Student: What is the target?

Tutor: It is a (deoxy)nucleoside triphosphate pyrophosphohydrolase from Arcanobacterium. The site lies near the C-terminal end of the sequence shown, across helices and their adjoining loops.

Student: The target sequence is: MAGVESENDVSEKIIRVSGGIFYQAGKILAAQRASGRDLAEYWEFPGGKIEAGESGREALYRELKEELQVEAEIGEFFARSTYRYSFGTVILDTYFCAWRSGDWKLHVHKELRWLAISELLTLQWAPADVPIIEKLLQEDFSAGIY

The starting design, a 72-residue minibinder, is: NEEEEKEIEEIKKRMEELKEEVEKSKDKTIIKIYKNLKKHFPLVEGPHRKLTIRYLKRKLKKLEKAIKEEKQ

The predicted pose of the binder on its target:
């Protein structure tokens, strides 16, 4: 039912978010949201809000350490998604990431899952993440992009 | 939803129509695209049916183009 009334009253609030796309051994990392907010148990790319004074890359690096206890190399920008929720408009910037160290601890998320490209469509992705999934499906990973 | 069911059946039919040409092809790209179509087709039963249909249609069109170019 999203998208009918939320766009009229709260669309002015802008929430900038960074998300990380880990592509490793032909698979993409997906993270399941915990309960307690809208979209509980929906899947997303791990990351979080960009805070004042941070670049999107800096925010992503910080969030990955905080949420997953992972140190990652933040690589190429991939895509931006804009989605209007009842609580505000989310602008999601995504970057390819490479793991450098850390143990993938779940401090915030309910589950992490590594998915082959063919498996991405089996999960219920958060609306803001869906356009990113569509673009990933269009890419030719056999060309060695990452 | 009834329109989506028709689209899914059309995709399935086109894949079946192209099967023999793919089996006779020596082009690795044609073979790979078809294998991916077969592998991904069941995802029409997943949570992103509309996106899945668009994805499969794009792959099918790419397959048809590759087959046409091989025959020339």
């Amino acid at each position: 039912m999203a998208g009918v009334e939320s766009e009229n009253d709260v669309s002015e609030k802008i929430i900038r978010v960074s998300g990380g796309i880990f592509y490793q051994a032909g698979k993409i990392l997906a993270a399941q949201r915990a309960s307690g907010r809208d979209l509980a148990e929906y899947w997303e790319f791990p990351g979080g809000k960009i805070e004042a004074g941070e670049s999107g890359r800096e925010a992503l690096y910080r969030e990955l350490k905080e949420e997953l206890q992972v140190e990652a190399e933040i690589g190429e920008f991939f895509a931006r998604s804009t989605y209007r929720y009842s609580f505000g408009t989310v602008i999601l910037d995504t970057y390819f990431c490479a793991w450098r160290s850390g143990d993938w601890k779940l401090h915030v998320h309910k589950e992490l899952r590594w998915l082959a490209i063919s498996e991405l469509l089996t999960l219920q992705w958060a609306p803001a993440d869906v356009p990113i999934i569509e673009k990933l499906l269009q890419e030719d990973f056999s060309a060695g992009i990452y | 939803n009834e329109e989506e069911e028709k689209e899914i059946e059309e995709i399935k039919k086109r894949m079946e129509e192209l099967k023999e040409e793919v089996e006779k092809s020596k082009d690795k790209t044609i073979i790979k695209i078809y294998k991916n179509l077969k592998k991904h087709f069941p995802l029409v039963e997943g949570p992103h049916r509309k996106l899945t249909i668009r994805y499969l249609k794009r792959k099918l069109k790419k397959l048809e183009k590759a087959i046409k170019e091989e025959k020339q």

Where do the results come from?

Tutor: All structures and binding outcomes here are computed, not measured. Each variant is compared with the parent sequence, meaning the best design so far.

Student: What happens on mutating the binder's histidine 48 to tyrosine?

Tutor: Predicted affinity decreases. His48, in the loop between the binder's second and third helices, rests against the target's Leu121 and Trp125 and hydrogen bonds to the backbone of Leu123 and Trp125. With tyrosine, the binder cannot be placed reliably. The longer ring probably cannot reproduce that arrangement.

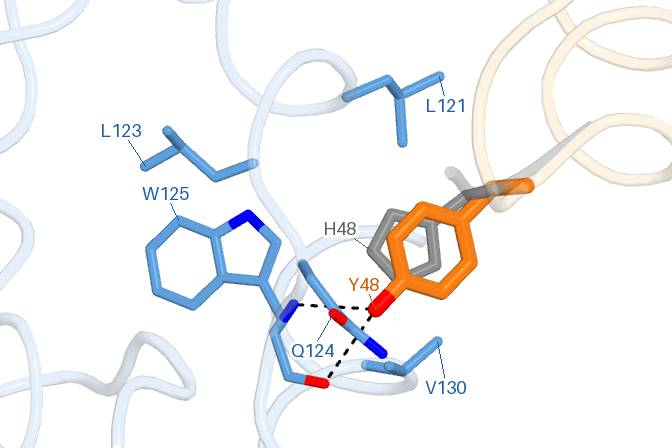
Histidine 48 to tyrosine beside the target's Leu121, Leu123 and Trp125, with the old side chain gray, the new one orange and target residues blue. These views use one predicted model apiece and draw its polar contacts as dashes; the text follows the consensus of the predictions, so the two can differ.

Student: And histidine 48 to threonine?

Tutor: This is also predicted to bind more weakly, with an uncertain placement. Threonine can hydrogen bond, but may be too short to reach the target backbone. Histidine's ring nitrogens can donate or accept hydrogen bonds, and their position seems to matter.

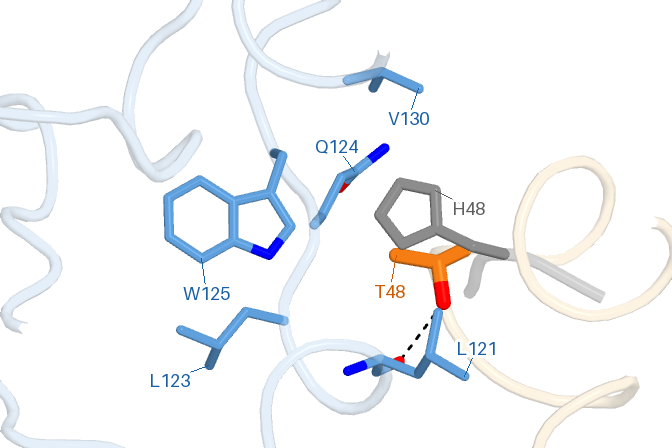
Histidine 48 to threonine, with the target's Leu121, Leu123 and Trp125.

Student: What about leucine 43 to phenylalanine, in the second helix?

Tutor: The predicted effect is negative. The binder's Leu43 makes a hydrophobic contact with the target's Leu121, while the variant has no dependable binding geometry. Phenylalanine is hydrophobic too, so its larger, flatter shape is the likely problem.

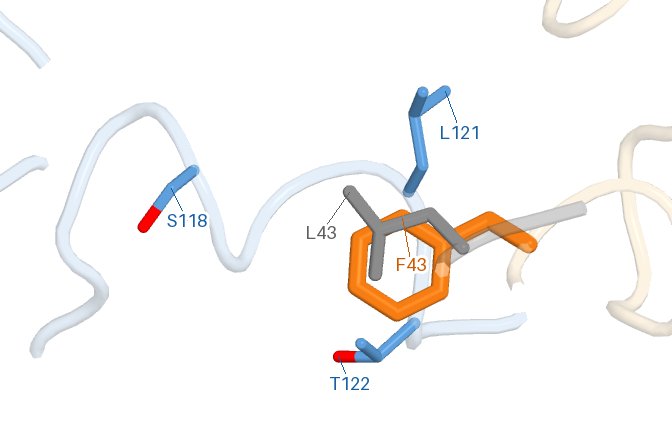
Leucine 43 to phenylalanine, with the target's Ser118, Leu121 and Thr122.

Student: In the third helix, what does leucine 51 to aspartate do?

Tutor: Predicted binding is much weaker. Leu51 sits against the target's Leu121, Glu134 and Leu137. Aspartate would put a negative charge between leucines and near another acid, which may explain why no clear complex emerges.

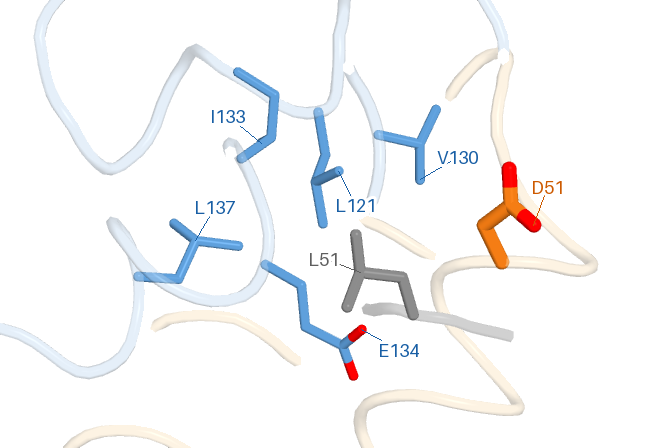
Leucine 51 to aspartate, with the target's Leu121, Glu134 and Leu137.

Student: How does histidine 40 to asparagine fare?

Tutor: Predicted affinity increases. His40, in the second helix, leans on the target's Ser118, whereas the smaller asparagine only grazes it. Elsewhere, the binder's Arg58 gains a hydrogen bond to the backbone of the target's Leu137. A small shift of the binder may be responsible, since the local contact does not explain the gain. The parent sequence now carries Asn40.

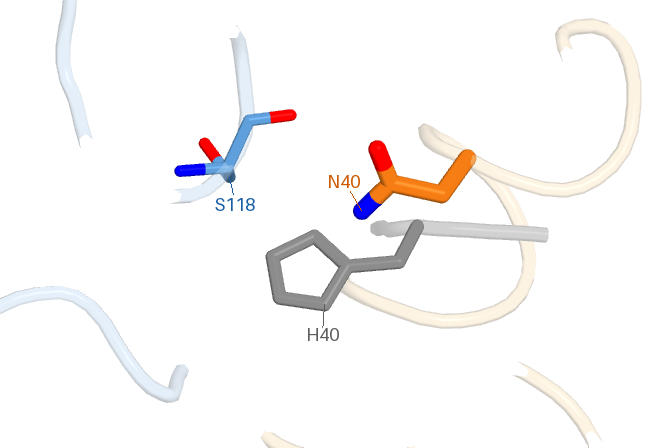
Histidine 40 to asparagine, with the target's Ser118.

Student: What about threonine 52 to leucine together with lysine 62 to methionine?

Tutor: The pair is disfavored by the calculation. Both lie in the third helix. Leu52 meets the target's Leu121 as threonine does, and the binder's His48 gains contact there. However, Lys62 forms a salt bridge with the target's Glu139, and neutral methionine merely brushes Asp140. Losing that charge pair is a plausible cost, though neither mutation is tested alone.

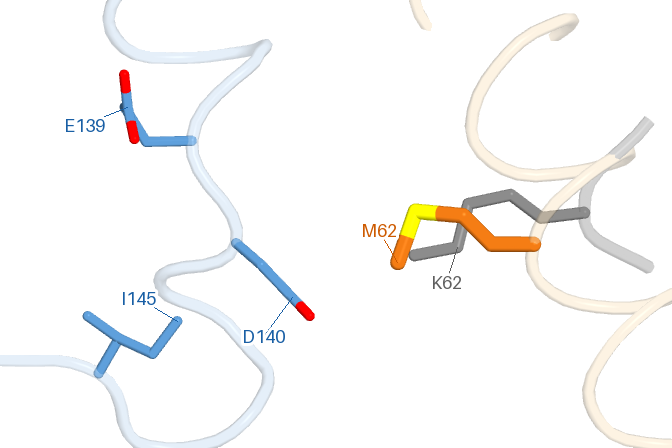
Lysine 62 to methionine, with the target's Glu139 and Asp140.

Student: And leucine 51 to tyrosine with lysine 62 to alanine?

Tutor: Predicted affinity decreases sharply, and the binder's position becomes unclear. Tyrosine may be too bulky for Leu51's place between the target's Leu121 and Leu137, and alanine cannot keep the salt bridge to Glu139. Either or both could be responsible.

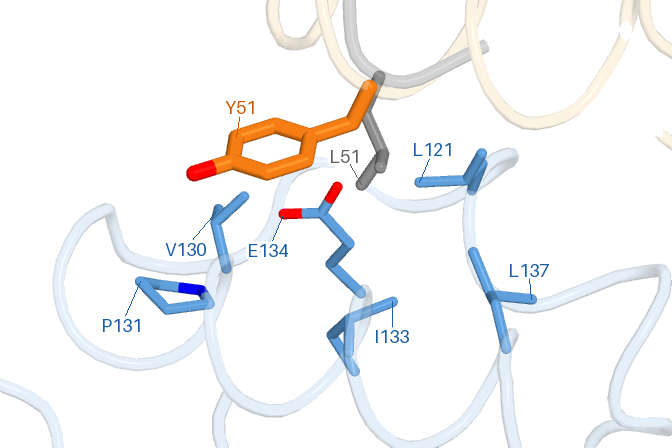
Leucine 51 to tyrosine, with the target's Leu121, Glu134 and Leu137.

Student: What follows from arginine 54 to valine with lysine 62 to tyrosine?

Tutor: This variant is predicted to bind more weakly. In the parent sequence, these third-helix residues form salt bridges, Arg54 with the target's Glu134 and Lys62 with Glu139. Neither replacement keeps a consistent contact. This acidic part of the target seems to suit positive charges, although their separate contributions are unknown.

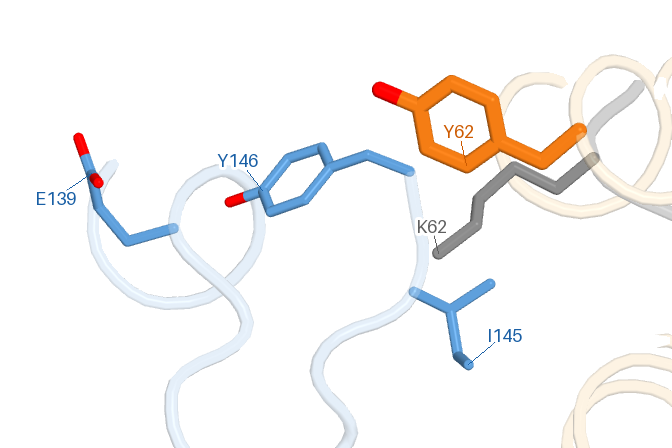
Lysine 62 to tyrosine, with the target's Glu139, Ile145 and Tyr146.

Student: What about tyrosine 55 to valine?

Tutor: The predicted effect is negative. From the third helix, Tyr55 spans the target's Leu121 and Leu137, while valine reaches only Leu137. The binder's His48 gains contact with Leu121, but apparently that does not compensate in this parent sequence.

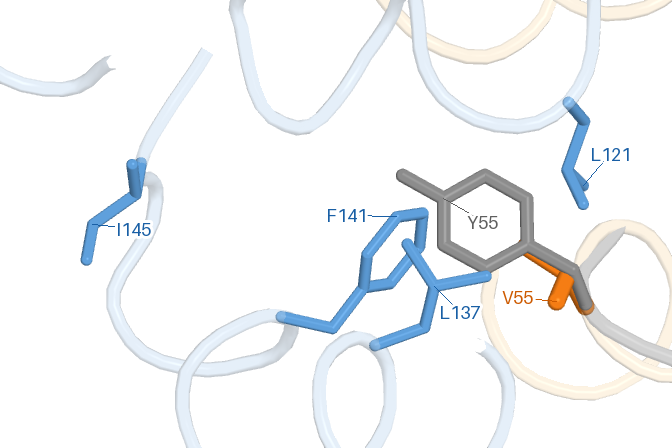
Tyrosine 55 to valine, with the target's Leu121 and Leu137.

Student: And asparagine 40 to methionine combined with tyrosine 55 to valine?

Tutor: Predicted binding is stronger. Methionine settles against the target's Ser118, which asparagine hardly reaches. As before, Val55 keeps Leu137 and gives up Leu121, and His48 gains contact with Leu121. This variant differs from the previous one only at position 40, so the gain points to methionine, whose flexible side chain may adapt well to the surface. Both mutations enter the parent sequence, though Met40 is never tested alongside Tyr55.

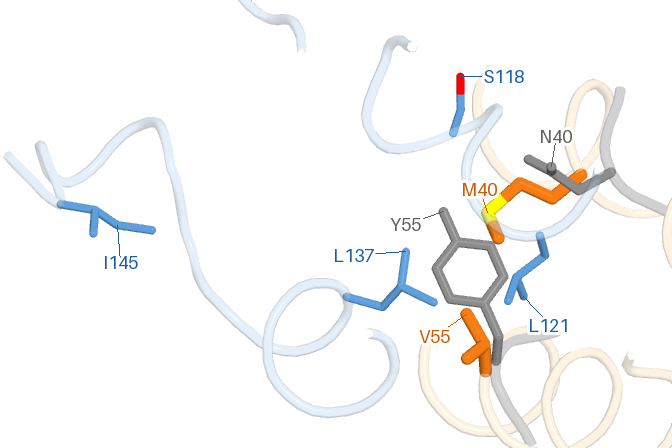
Asparagine 40 to methionine and tyrosine 55 to valine, with the target's Ser118, Leu121 and Leu137.

Student: From there, what does valine 55 to leucine do?

Tutor: It is disfavored by the calculation. Leucine still touches the target's Leu137, but the binder's Met40 loses Ser118, and its Leu43 loses Leu121 and Thr122. A change on the third helix may therefore tilt the second away from the target.

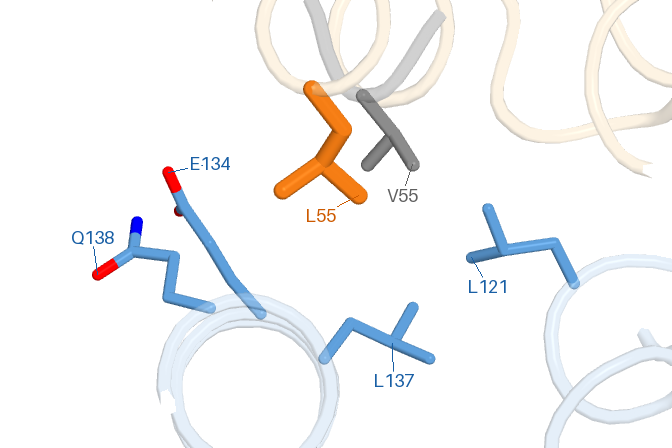
Valine 55 to leucine, with the target's Leu121, Glu134, Leu137 and Gln138.

Student: What about proline 47 to glycine with histidine 48 to phenylalanine?

Tutor: The predicted effect is strongly negative, with no trustworthy model of the complex. In the parent sequence, the binder's Pro47 lies against the target's Thr122 and Gln124. Glycine would remove that surface and loosen the loop, while phenylalanine's ring cannot make His48's hydrogen bonds. The result fits the other His48 variants, but does not isolate proline's role.

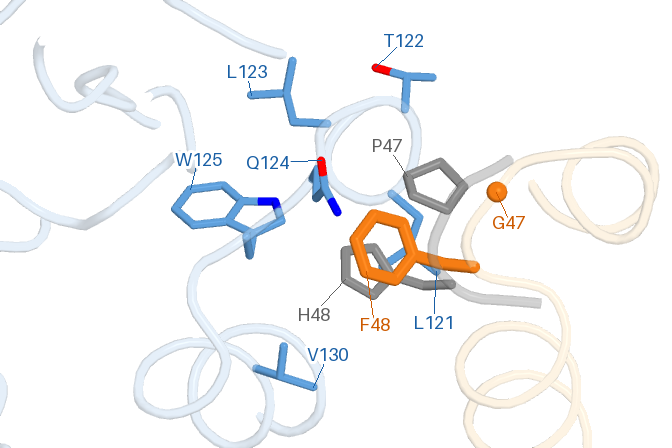
Proline 47 to glycine and histidine 48 to phenylalanine, with the target's loop from Thr122 to Trp125.

Student: How about methionine 40 to leucine with threonine 52 to serine?

Tutor: Predicted affinity decreases. Leu40 keeps the contact with the target's Ser118, and Ser52, like threonine, only skims Leu121. The differences lie elsewhere. The binder's Lys32 gains a hydrogen bond to the target's Ser142, Lys59 gains one to the backbone of Leu137, and Val55 reaches Gln138. Meanwhile, the binder's Leu43 loses Thr122 and His48 loses its packing against Trp125. Those losses may outweigh the gains, but cannot be assigned to either mutation.

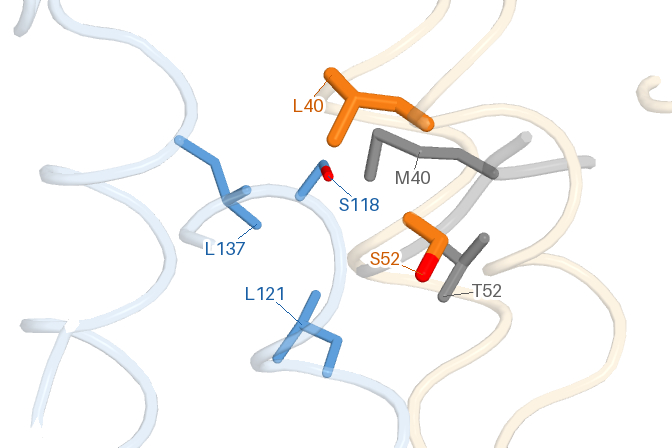
Methionine 40 to leucine and threonine 52 to serine, with the target's Ser118, Leu121 and Leu137.

Student: And valine 55 to tryptophan?

Tutor: Predicted binding is weaker. Tryptophan contacts the target's Leu137 just as valine does, and its large ring finds no new partner. The contacts do not explain the decrease. Size alone cannot either, since tyrosine outperforms valine in the Asn40 background.

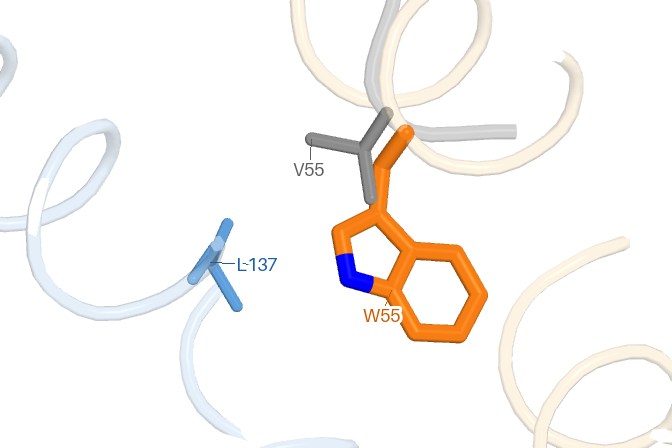
Valine 55 to tryptophan, with the target's Leu137.

Student: What happens with asparagine 36 to phenylalanine?

Tutor: The variant is predicted to bind more tightly. Asn36, in the second helix, has no lasting contact with the target, whereas phenylalanine lies against Ile117 and Ser118. The binder's Lys39 also gains contact with Ser118, and Met40 with Leu121. The ring probably covers exposed hydrophobic surface and helps seat this helix. Phe36 joins the parent sequence.

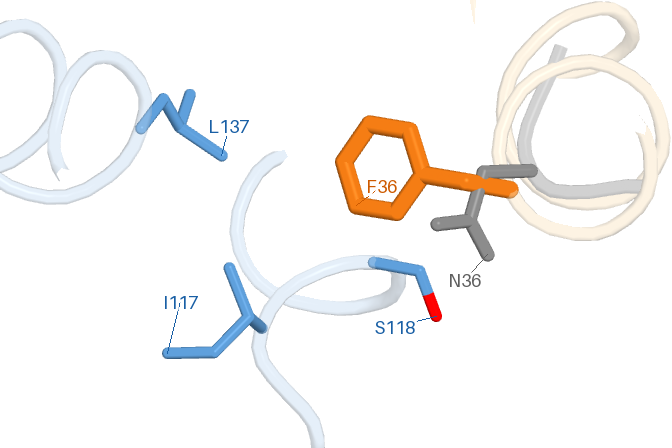
Asparagine 36 to phenylalanine, with the target's Ile117, Ser118 and Leu137.

Student: What about threonine 29 to arginine with lysine 32 to asparagine?

Tutor: Predicted affinity is essentially unchanged. Both are in the second helix, where neither residue at position 29 engages the target consistently. Lys32 touches the target's Ser142 and hydrogen bonds to the backbone of Ser142 and Tyr146, while asparagine simply rests against Tyr146. Those hydrogen bonds may add little, or other effects may offset their loss. The parent sequence stays as it is.

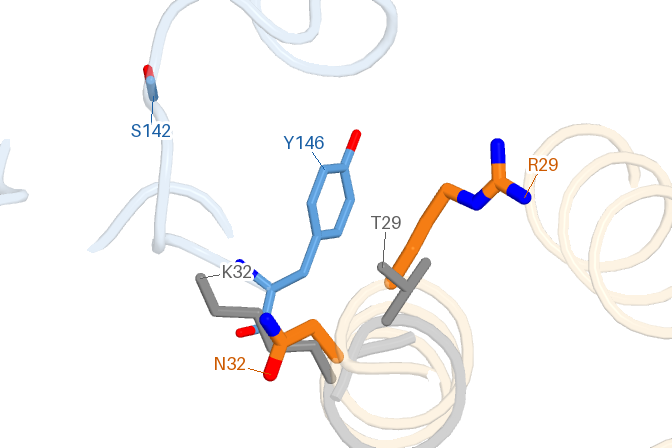
Threonine 29 to arginine and lysine 32 to asparagine, with the target's Ser142 and Tyr146.

Student: Which design is best overall?

Tutor: The best carries asparagine 36 to phenylalanine, histidine 40 to methionine and tyrosine 55 to valine. Its predicted binding is much stronger than the starting design's, and its interface is modelled with confidence.

Its sequence is: NEEEEKEIEEIKKRMEELKEEVEKSKDKTIIKIYKFLKKMFPLVEGPHRKLTIRVLKRKLKKLEKAIKEEKQ

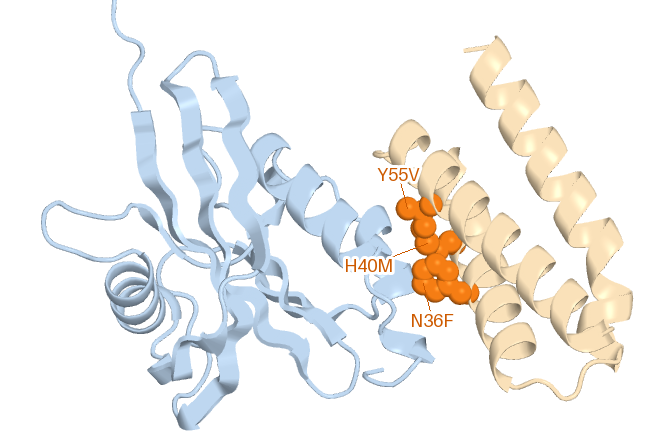
The final complex, with the target pale blue, the binder pale orange and side chains that differ from the start as orange spheres.

Student: So what does this target want from a binder?

Tutor: The predictions favor a hydrophobic center around the target's Leu121, met by the binder's Leu43 and Leu51. Beside it, they favor histidine at 48, hydrogen bonding to the backbone of Leu123 and Trp125, with Pro47 retained next door. They also favor extending the interface over the target's Ile117 and Ser118, with an aromatic ring at binder position 36 and flexible methionine at 40.

Position 55 supplies a hydrophobic contact to the target's Leu137, and with Met40 present, valine is preferred to leucine or tryptophan. Positive charges at 54 and 62 appear worth keeping near the target's glutamates, though that evidence comes from paired mutations and only Arg54's salt bridge appears in the final model. Positions 29 and 32 seem more tolerant.

The calculations argue against replacing His48, putting phenylalanine at 43, or placing an acid, and possibly a bulky ring, at 51. They also caution against gaining contacts at the edge while giving up those made by Leu43 and His48.